# Side-chain swaps in a minibinder against a MaoC-like dehydratase domain

A tryptophan projects from a β-strand of the target, the N-terminal region of a bacterial MaoC-like dehydratase domain-containing protein, into a site where the edge of a sheet meets several helices. A 70-residue minibinder was modelled against this site. Nothing was tested at the bench: every structure and every effect on binding was computed.

Target sequence: MAMVERLAAFATTAKQKDFEWDFTKGVESYETWDEIEIGASGPGMRVFEVTEDDILSFNRSCLETDPMLVDPEYAAAHGGLRQHPLFVVQVVFWCIDTGIGSWLRSPGARNPGQHIELFEPFVVGETITATITHQDKWIRRDKTYVEDEVALHNQDGVLKAVWFTRLIIPPNRAELVRYASL

Starting binder sequence: MREKIELIMKLHKTPDGEYVQVDIADFKGGLYLMVNLPTVEPYVVKKIDPKDFDLSDEEINEILEEILKR

In silico complex, binder last:
Amino acid sequence: MAMVERLAAFATTAKQKDFEWDFTKGVESYETWDEIEIGASGPGMRVFEVTEDDILSFNRSCLETDPMLVDPEYAAAHGGLRQHPLFVVQVVFWCIDTGIGSWLRSPGARNPGQHIELFEPFVVGETITATITHQDKWIRRDKTYVEDEVALHNQDGVLKAVWFTRLIIPPNRAELVRYASL
Amino acid sequence: MREKIELIMKLHKTPDGEYVQVDIADFKGGLYLMVNLPTVEPYVVKKIDPKDFDLSDEEINEILEEILKR
Repeated sequence: MAMVERLAAFATTAKQKDFEWDFTKGVESYETWDEIEIGASGPGMRVFEVTEDDILSFNRSCLETDPMLVDPEYAAAHGGLRQHPLFVVQVVFWCIDTGIGSWLRSPGARNPGQHIELFEPFVVGETITATITHQDKWIRRDKTYVEDEVALHNQDGVLKAVWFTRLIIPPNRAELVRYASL
Repeated sequence: MREKIELIMKLHKTPDGEYVQVDIADFKGGLYLMVNLPTVEPYVVKKIDPKDFDLSDEEINEILEEILKR
């Protein structure tokens, strides 16, 4: 059995399974570097409704044995299920989907460094939205870079996290095919 | 108080010739290898040895096999 097929067995939630995505579908609607306007902002394409199953499934995929992470009955008796700090990664990718910032998941876009700031933990029952803003773009050694700010808020406007993405993306429409084909 | 995660993201070619995204994340001095697939989002995470921040393709494949032996 191929390694990727074996890894797919870790996808257990409806969101994880509904996230199946061929990057090349819809890529022609993605912004190329020359089309990016610094300061332009837009919403992510999906809302993340936080469920206990989402948190628990991510915790279990972390290969942890701590019952506060992987045993919901135990955790409920001891102060509640804990969240893995990297859960934010799944939330961002879901919320962005095919919208602004979608190059973050592109196999052809180079990723020179990412950082995330965590402010408030996600709470079961919250709905999380993303707002993506083009912060900067530049050229270095013939590569076209973009920096985006991805801000996550709950339904009450409480800031949960900010991810500063940095990516090398296609310079223009003529070059798009090279990035879409690996 | 704000906590920070630093990530390096890599498209990794498996021995079978397929691709997975492998991220190395740093959170509070702990290193984590994160894996997802282009067709489904499993988000498998494994805490790794701090000395392994700059892994070779072979070392990544060894860790993936360790994950899969579970």

At the start, the binder's first strand paired with the target's backbone at Q114, I116 and L118. The loop before its fourth strand lay against the target's N-terminal segment, and its helix met target M3, R6, L7 and L63. Each variant was made from, and compared with, the best design so far, called the working design.

## K4L/M9T/K46Y/I67M

Given K4L/M9T/K46Y/I67M, the binder was predicted to bind the target worse. Its first-strand M9 had rested against target F93, L104, N111 and Q114. Threonine hydrogen-bonded to N111 and Q114 but no longer reached the nonpolar residues. Binder L4 met target H115, while binder Y46 and M67 stayed against target L63. Lost hydrophobic contact at position 9 was a plausible cause, although no swap was isolated.

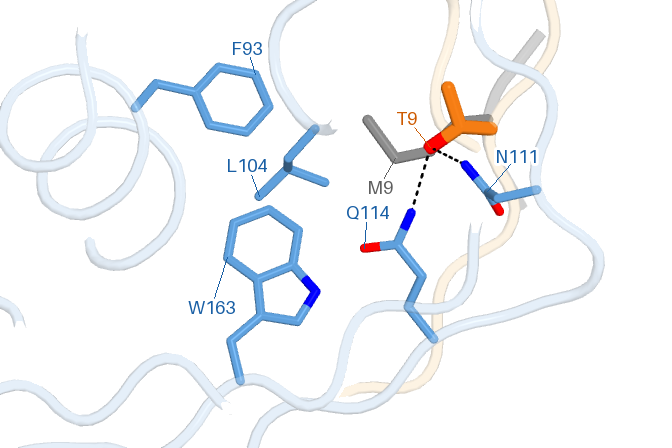
Binder swap M9T, with the old side chain in gray, the new one in orange, and target F93, L104, N111, Q114 and W163 in blue. Each close-up shows one of several predicted models, with close polar atoms joined by dashes; the discussion ignores those that don't recur across predictions.

## K4Y/I5Y/E18I/V44M

According to the model, K4Y/I5Y/E18I/V44M likely diminished binding greatly. The variant could not be placed reliably, so its contacts were unknown. Binder I5 had nestled among target L86, I116 and L118 while pairing with the I116 backbone, and a bulky tyrosine may have disturbed that pairing. The other swaps could also have contributed, since binder E18 had touched target V4 and binder V44 had touched target F10.

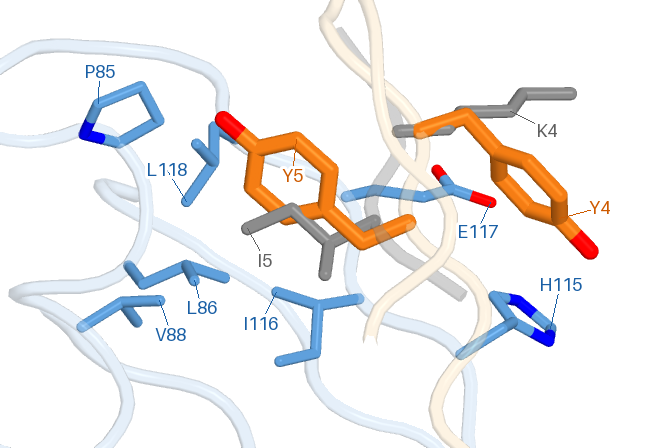
Binder swaps I5Y and K4Y, with target L86, H115, I116, E117 and L118.

## L11I/V40T/P42I/V44L

Variant L11I/V40T/P42I/V44L was classed in the prediction as strongly affinity-enhancing, and it became the working design. In the binder's loop, P42 had met target F10 and A11, whereas isoleucine also reached L7, A8 and Q16. On the fourth strand, binder L44 added target L7 to its contact with F10. Binder I11 extended from target P107 to F23 and R105, while binder T40 gave up target A8.

The backbone of binder E41 also gained hydrogen bonds to target Q16 and Q90. Removing the proline may have let the loop settle while larger aliphatic side chains covered the target's first helix, but the gain belonged to the swaps as a group.

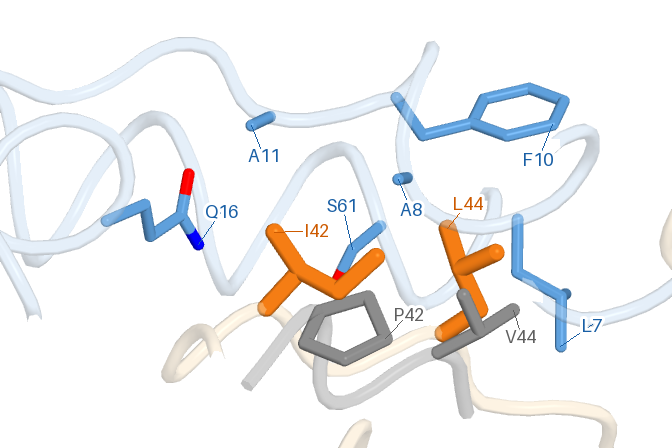
Binder swaps P42I and V44L, with target L7, A8, F10, A11 and Q16.

## E6D/P15E/D23F/Y43R

With E6D/P15E/D23F/Y43R, the modelled complex weakened markedly. Binder R43 kept the tyrosine's contacts and added target V89, but placed a charge beside nonpolar V89 and F58, which may have been costly. Binder E15 lost the proline's contact with target M3, and binder E41 lost its hold on target Q90, W94 and R105. New contacts from binder D6 to target H115 and binder F23 to target F93 evidently did not compensate.

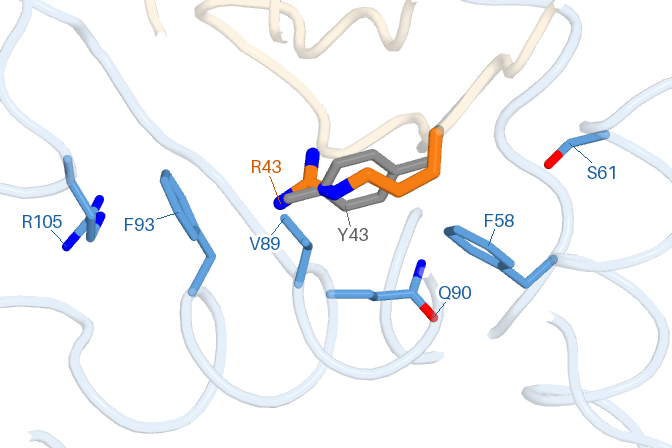
Binder swap Y43R, with target F58, S61, V89 and Q90.

## E41K

As for E41K, it weakened predicted affinity. The binder's loop glutamate had formed a salt bridge with target R105 and lain against F19 and W94. Lysine kept the backbone hydrogen bonds, exchanged W94 for F93 and brought a positive charge close to R105. Turning attraction into repulsion was the likely cost.

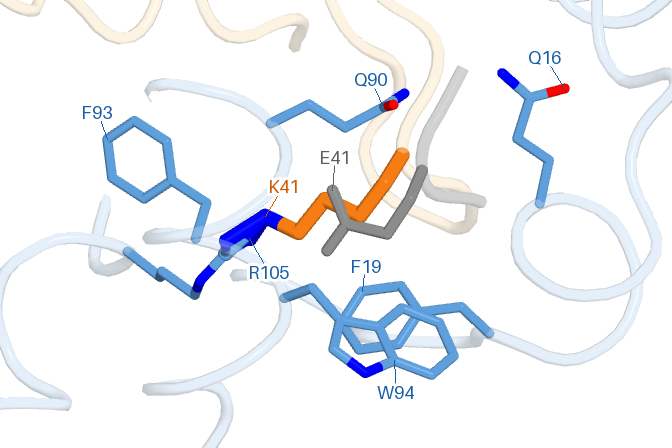
Binder swap E41K, with target F19, F93, W94 and R105.

## T14L

With T14L in its first strand, the binder was expected to bind less well. Leucine retained target M3 and added V4, but binder V35 lost target L7 and binder I42 lost target Q16. The local contacts did not explain the decline, though the more distant losses may have mattered.

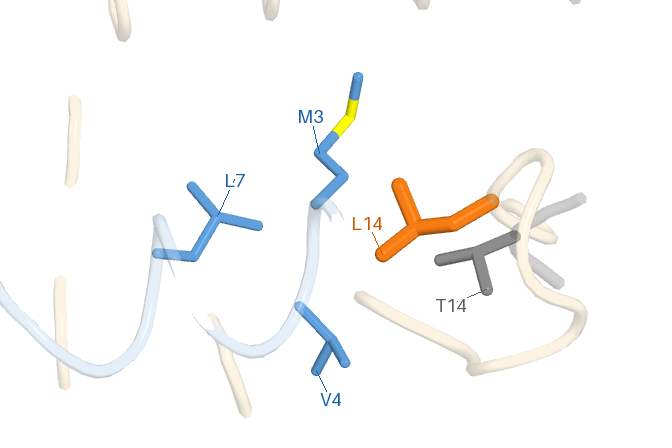
Binder swap T14L, with target M3, V4 and L7.

## K4N/D16L/P38V/L68D

The model indicated that K4N/D16L/P38V/L68D sharply reduced binding, and it gave no dependable arrangement of the complex. L68, on the binder's helix, had sat against target M3, R6, L7 and F10, a largely nonpolar patch where aspartate would be costly to bury. That explanation remained tentative, because the other swaps altered residues touching target H115, A2, M3 and F23.

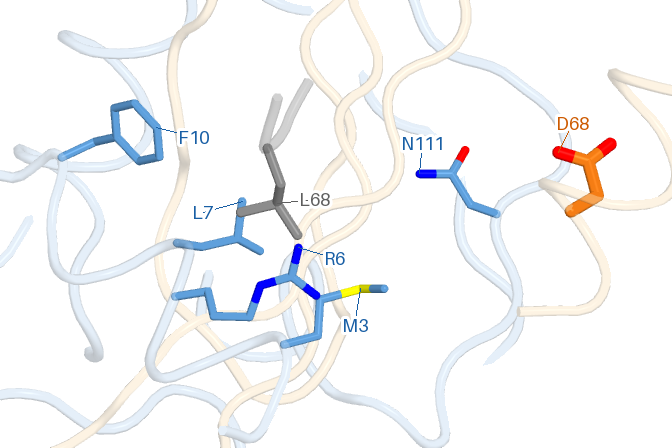
Binder swap L68D, laid onto the working design's pose, with target M3, R6, L7 and F10.

## Q21R

Variant Q21R was computed to be affinity-lowering. On the binder's second strand, glutamine had hydrogen-bonded to target R105, whereas arginine lay against F93 instead. Binder E41 also lost target Q90 and W94. As with E41K, a positive side chain seemed a poor replacement for a partner of R105.

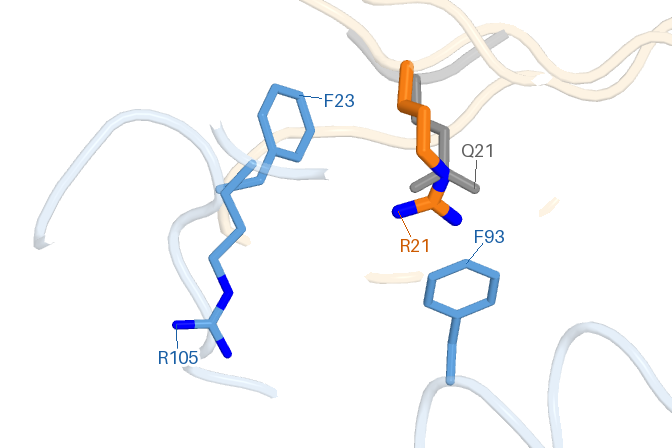
Binder swap Q21R, with target F23, F93 and R105.

## K4R/L7V/E18K/L37T

Owing to K4R/L7V/E18K/L37T, the complex was predicted to weaken greatly. Binder L7 had pressed against target Q114 and the strand tryptophan, W163, but the shorter valine kept only the backbone bond to Q114. Binder T37 lost target A8, while binder R4 and K18 kept their predecessors' partners. Trimming both leucines probably reduced nonpolar burial, although neither was changed alone.

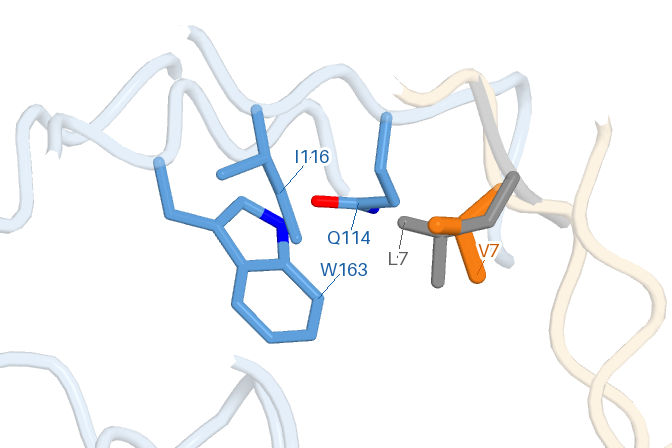
Binder swap L7V, with target Q114, I116 and W163.

## T14V/P38R/E41L/L68G

In the case of T14V/P38R/E41L/L68G, predicted affinity fell steeply. Binder L41 touched target F19, F93 and W94 but could not form the salt bridge to R105. Binder G68 offered only a backbone hydrogen bond to target R6 where leucine had covered the helix face. Binder R38 merely grazed target W21 and F23, and binder V14 stayed on target M3. The losses at positions 41 and 68 were plausible contributors.

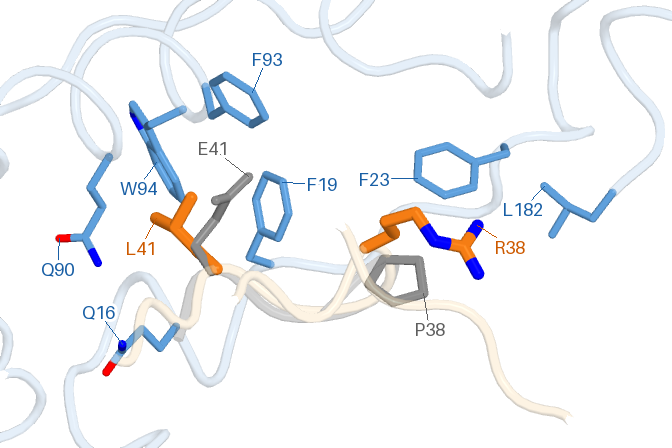
Binder swaps E41L and P38R, with target Q16, F19, F23, Q90, F93 and W94.

## R2L

Given R2L, the binder was likely, by the model's estimate, to bind worse. Its N-terminal arginine had lain along target E117, L118 and F119, whereas leucine only brushed L118 and F119. A long, positive side chain probably suited the acidic E117, with which it had formed a salt bridge in the starting design.

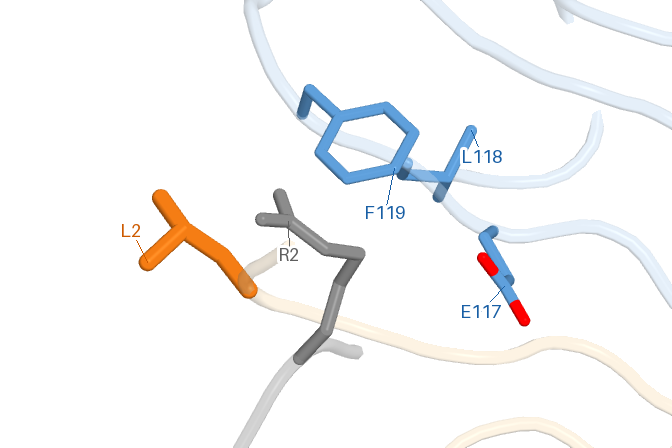
Binder swap R2L, with target E117, L118 and F119.

## I8Q/M9F/I11V/I42V

By the model's account, I8Q/M9F/I11V/I42V had about no effect on binding, and it was not carried forward. Binder F9 spread from target L104 to F93, N111, Q114 and W163. In contrast, binder V11 lost most of its contact, binder V42 lost target A8, and binder Q8 remained peripheral. Gains and losses may have cancelled.

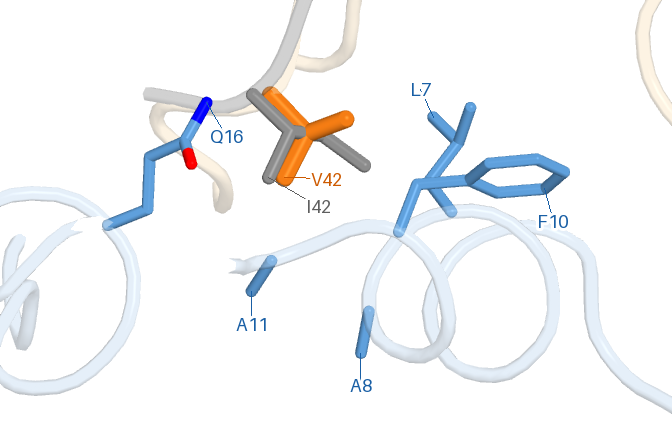
Binder swap I42V, with target L7, A8, F10, A11 and Q16.

## E41D

Variant E41D was classed by the model as affinity-lowering. Aspartate preserved the charge and the backbone bonds to target Q16 and Q90, yet reached neither W94 nor R105. Taken with E41K, this suggested that the position needed glutamate's length as well as its charge.

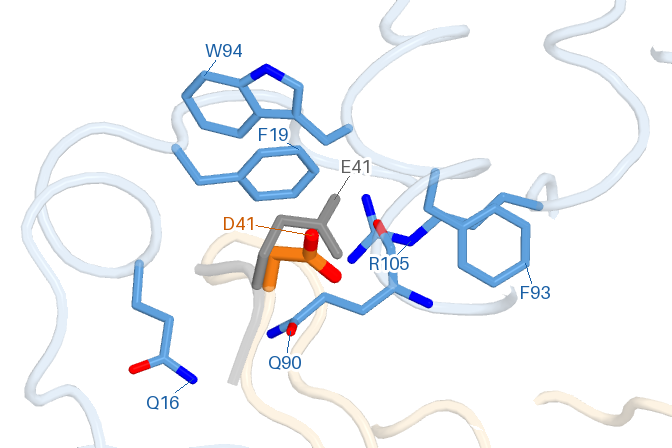
Binder swap E41D, with target Q16, Q90, W94 and R105.

## L44Y

Owing to L44Y, the modelled complex weakened. Tyrosine stayed against target L7 and F10 and added a hydrogen bond to the L7 backbone. However, binder V35 and L37 lost target L7 and V4, respectively, and binder E41 lost its bond to target Q90. The larger ring may have displaced the neighbouring loop.

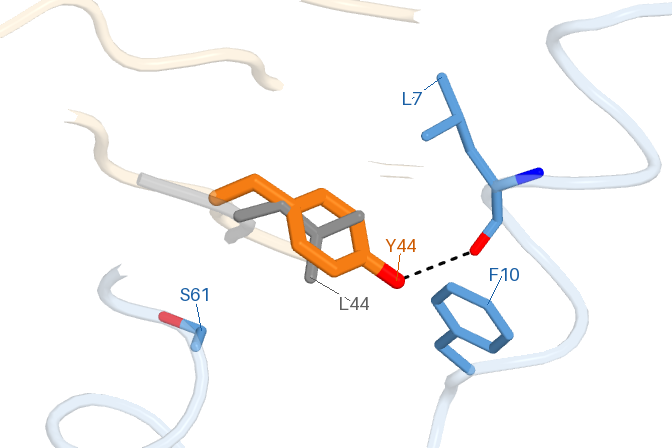
Binder swap L44Y, with target L7, F10 and S61.

## F27L

As for F27L, it improved predicted affinity and was carried into the working design. On the binder's second strand, phenylalanine had touched target P85 and L118, while leucine lay against L86. Binder E3 and I5 now reached target P85, and binder E6 hydrogen-bonded to target H115, although some contacts with target A2, M3 and E117 lapsed. The smaller side chain may have let the first strand seat more closely.

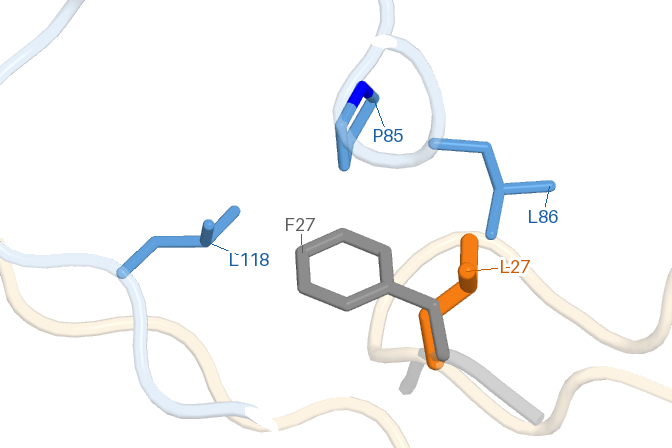
Binder swap F27L, with target P85, L86 and L118.

## R70Q

Once given R70Q, the binder was predicted to bind far worse. Its terminal arginine had stretched along target F10, S61 and L63 and hydrogen-bonded to the backbone of R60 and S61. Glutamine kept only L63. Arginine's reach and its hydrogen-donating guanidinium group probably anchored this end of the binder.

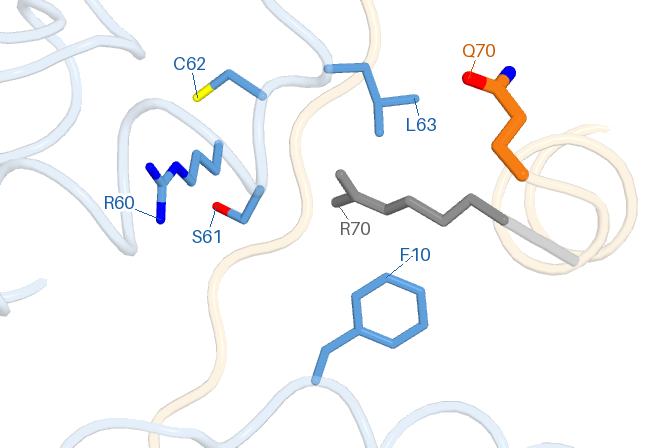
Binder swap R70Q, with target F10, R60, S61 and L63.

## T40E/E41L/I42A/P50V

The model suggested that T40E/E41L/I42A/P50V greatly diminished binding. Binder E40 touched target A8 and W21 but lost a backbone hydrogen bond to R105. Binder L41 lost the salt bridge and the backbone bonds to target Q16 and Q90, and binder A42 made no lasting contact. Binder position 50 lay off the interface before and after, so the combined loop swaps were the likelier cause.

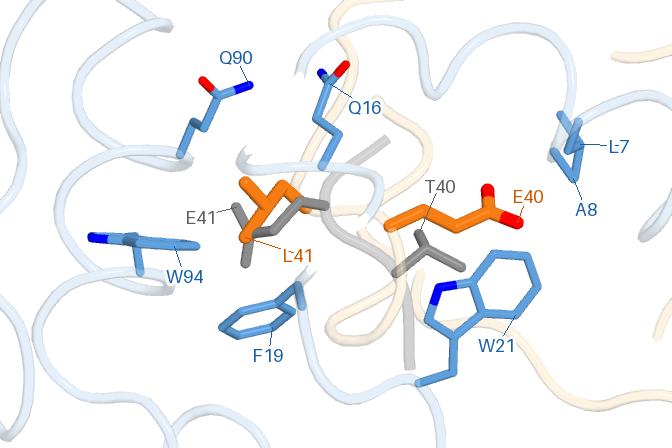
Binder swaps E41L and T40E, with target A8, Q16, F19, W21, Q90 and W94.

## L11I/F27L/V40T/P42I/V44L and the preferences of the site

The best design overall carried L11I/F27L/V40T/P42I/V44L. It was predicted to bind far better than the starting design, and its interface was modelled with confidence.

Final binder sequence: MREKIELIMKIHKTPDGEYVQVDIADLKGGLYLMVNLPTTEIYLVKKIDPKDFDLSDEEINEILEEILKR

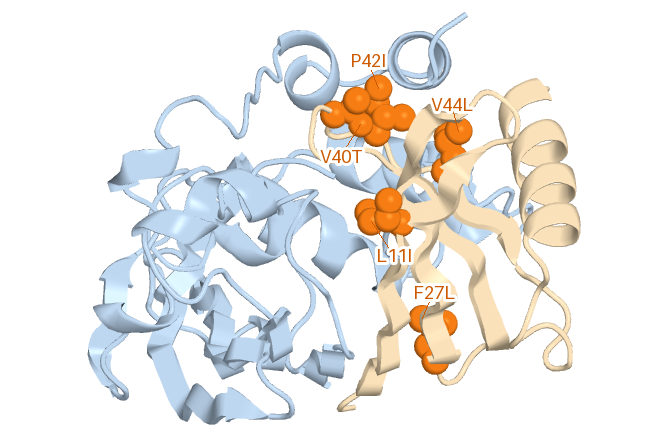
The whole final complex, with the target in pale blue, the binder in pale orange and the side chains that differ from the start as orange spheres.

Along the target's sheet edge, the predictions favored a paired binder strand bearing arginine at position 2 and nonpolar side chains at 5, 7 and 9, with leucine preferred to phenylalanine at nearby position 27. Against the target's first helix, they favored substantial aliphatic residues at binder positions 37, 42, 44 and 68, although much of that evidence came from combined swaps. The clearest polar preferences were binder E41, long enough to reach target R105, and binder R70, bonded to the target backbone at R60 and S61.

The predictions disfavored positive charge at binder positions 21 and 41, shorter side chains at 41 and 70, and added bulk in the form of leucine at 14 or tyrosine at 44. Combinations that put small or polar residues in place of the binder's nonpolar anchors also fared poorly. Extra contacts at a swapped residue were often not enough: the favored designs also kept the binder's loop seated against target Q16, Q90 and R105.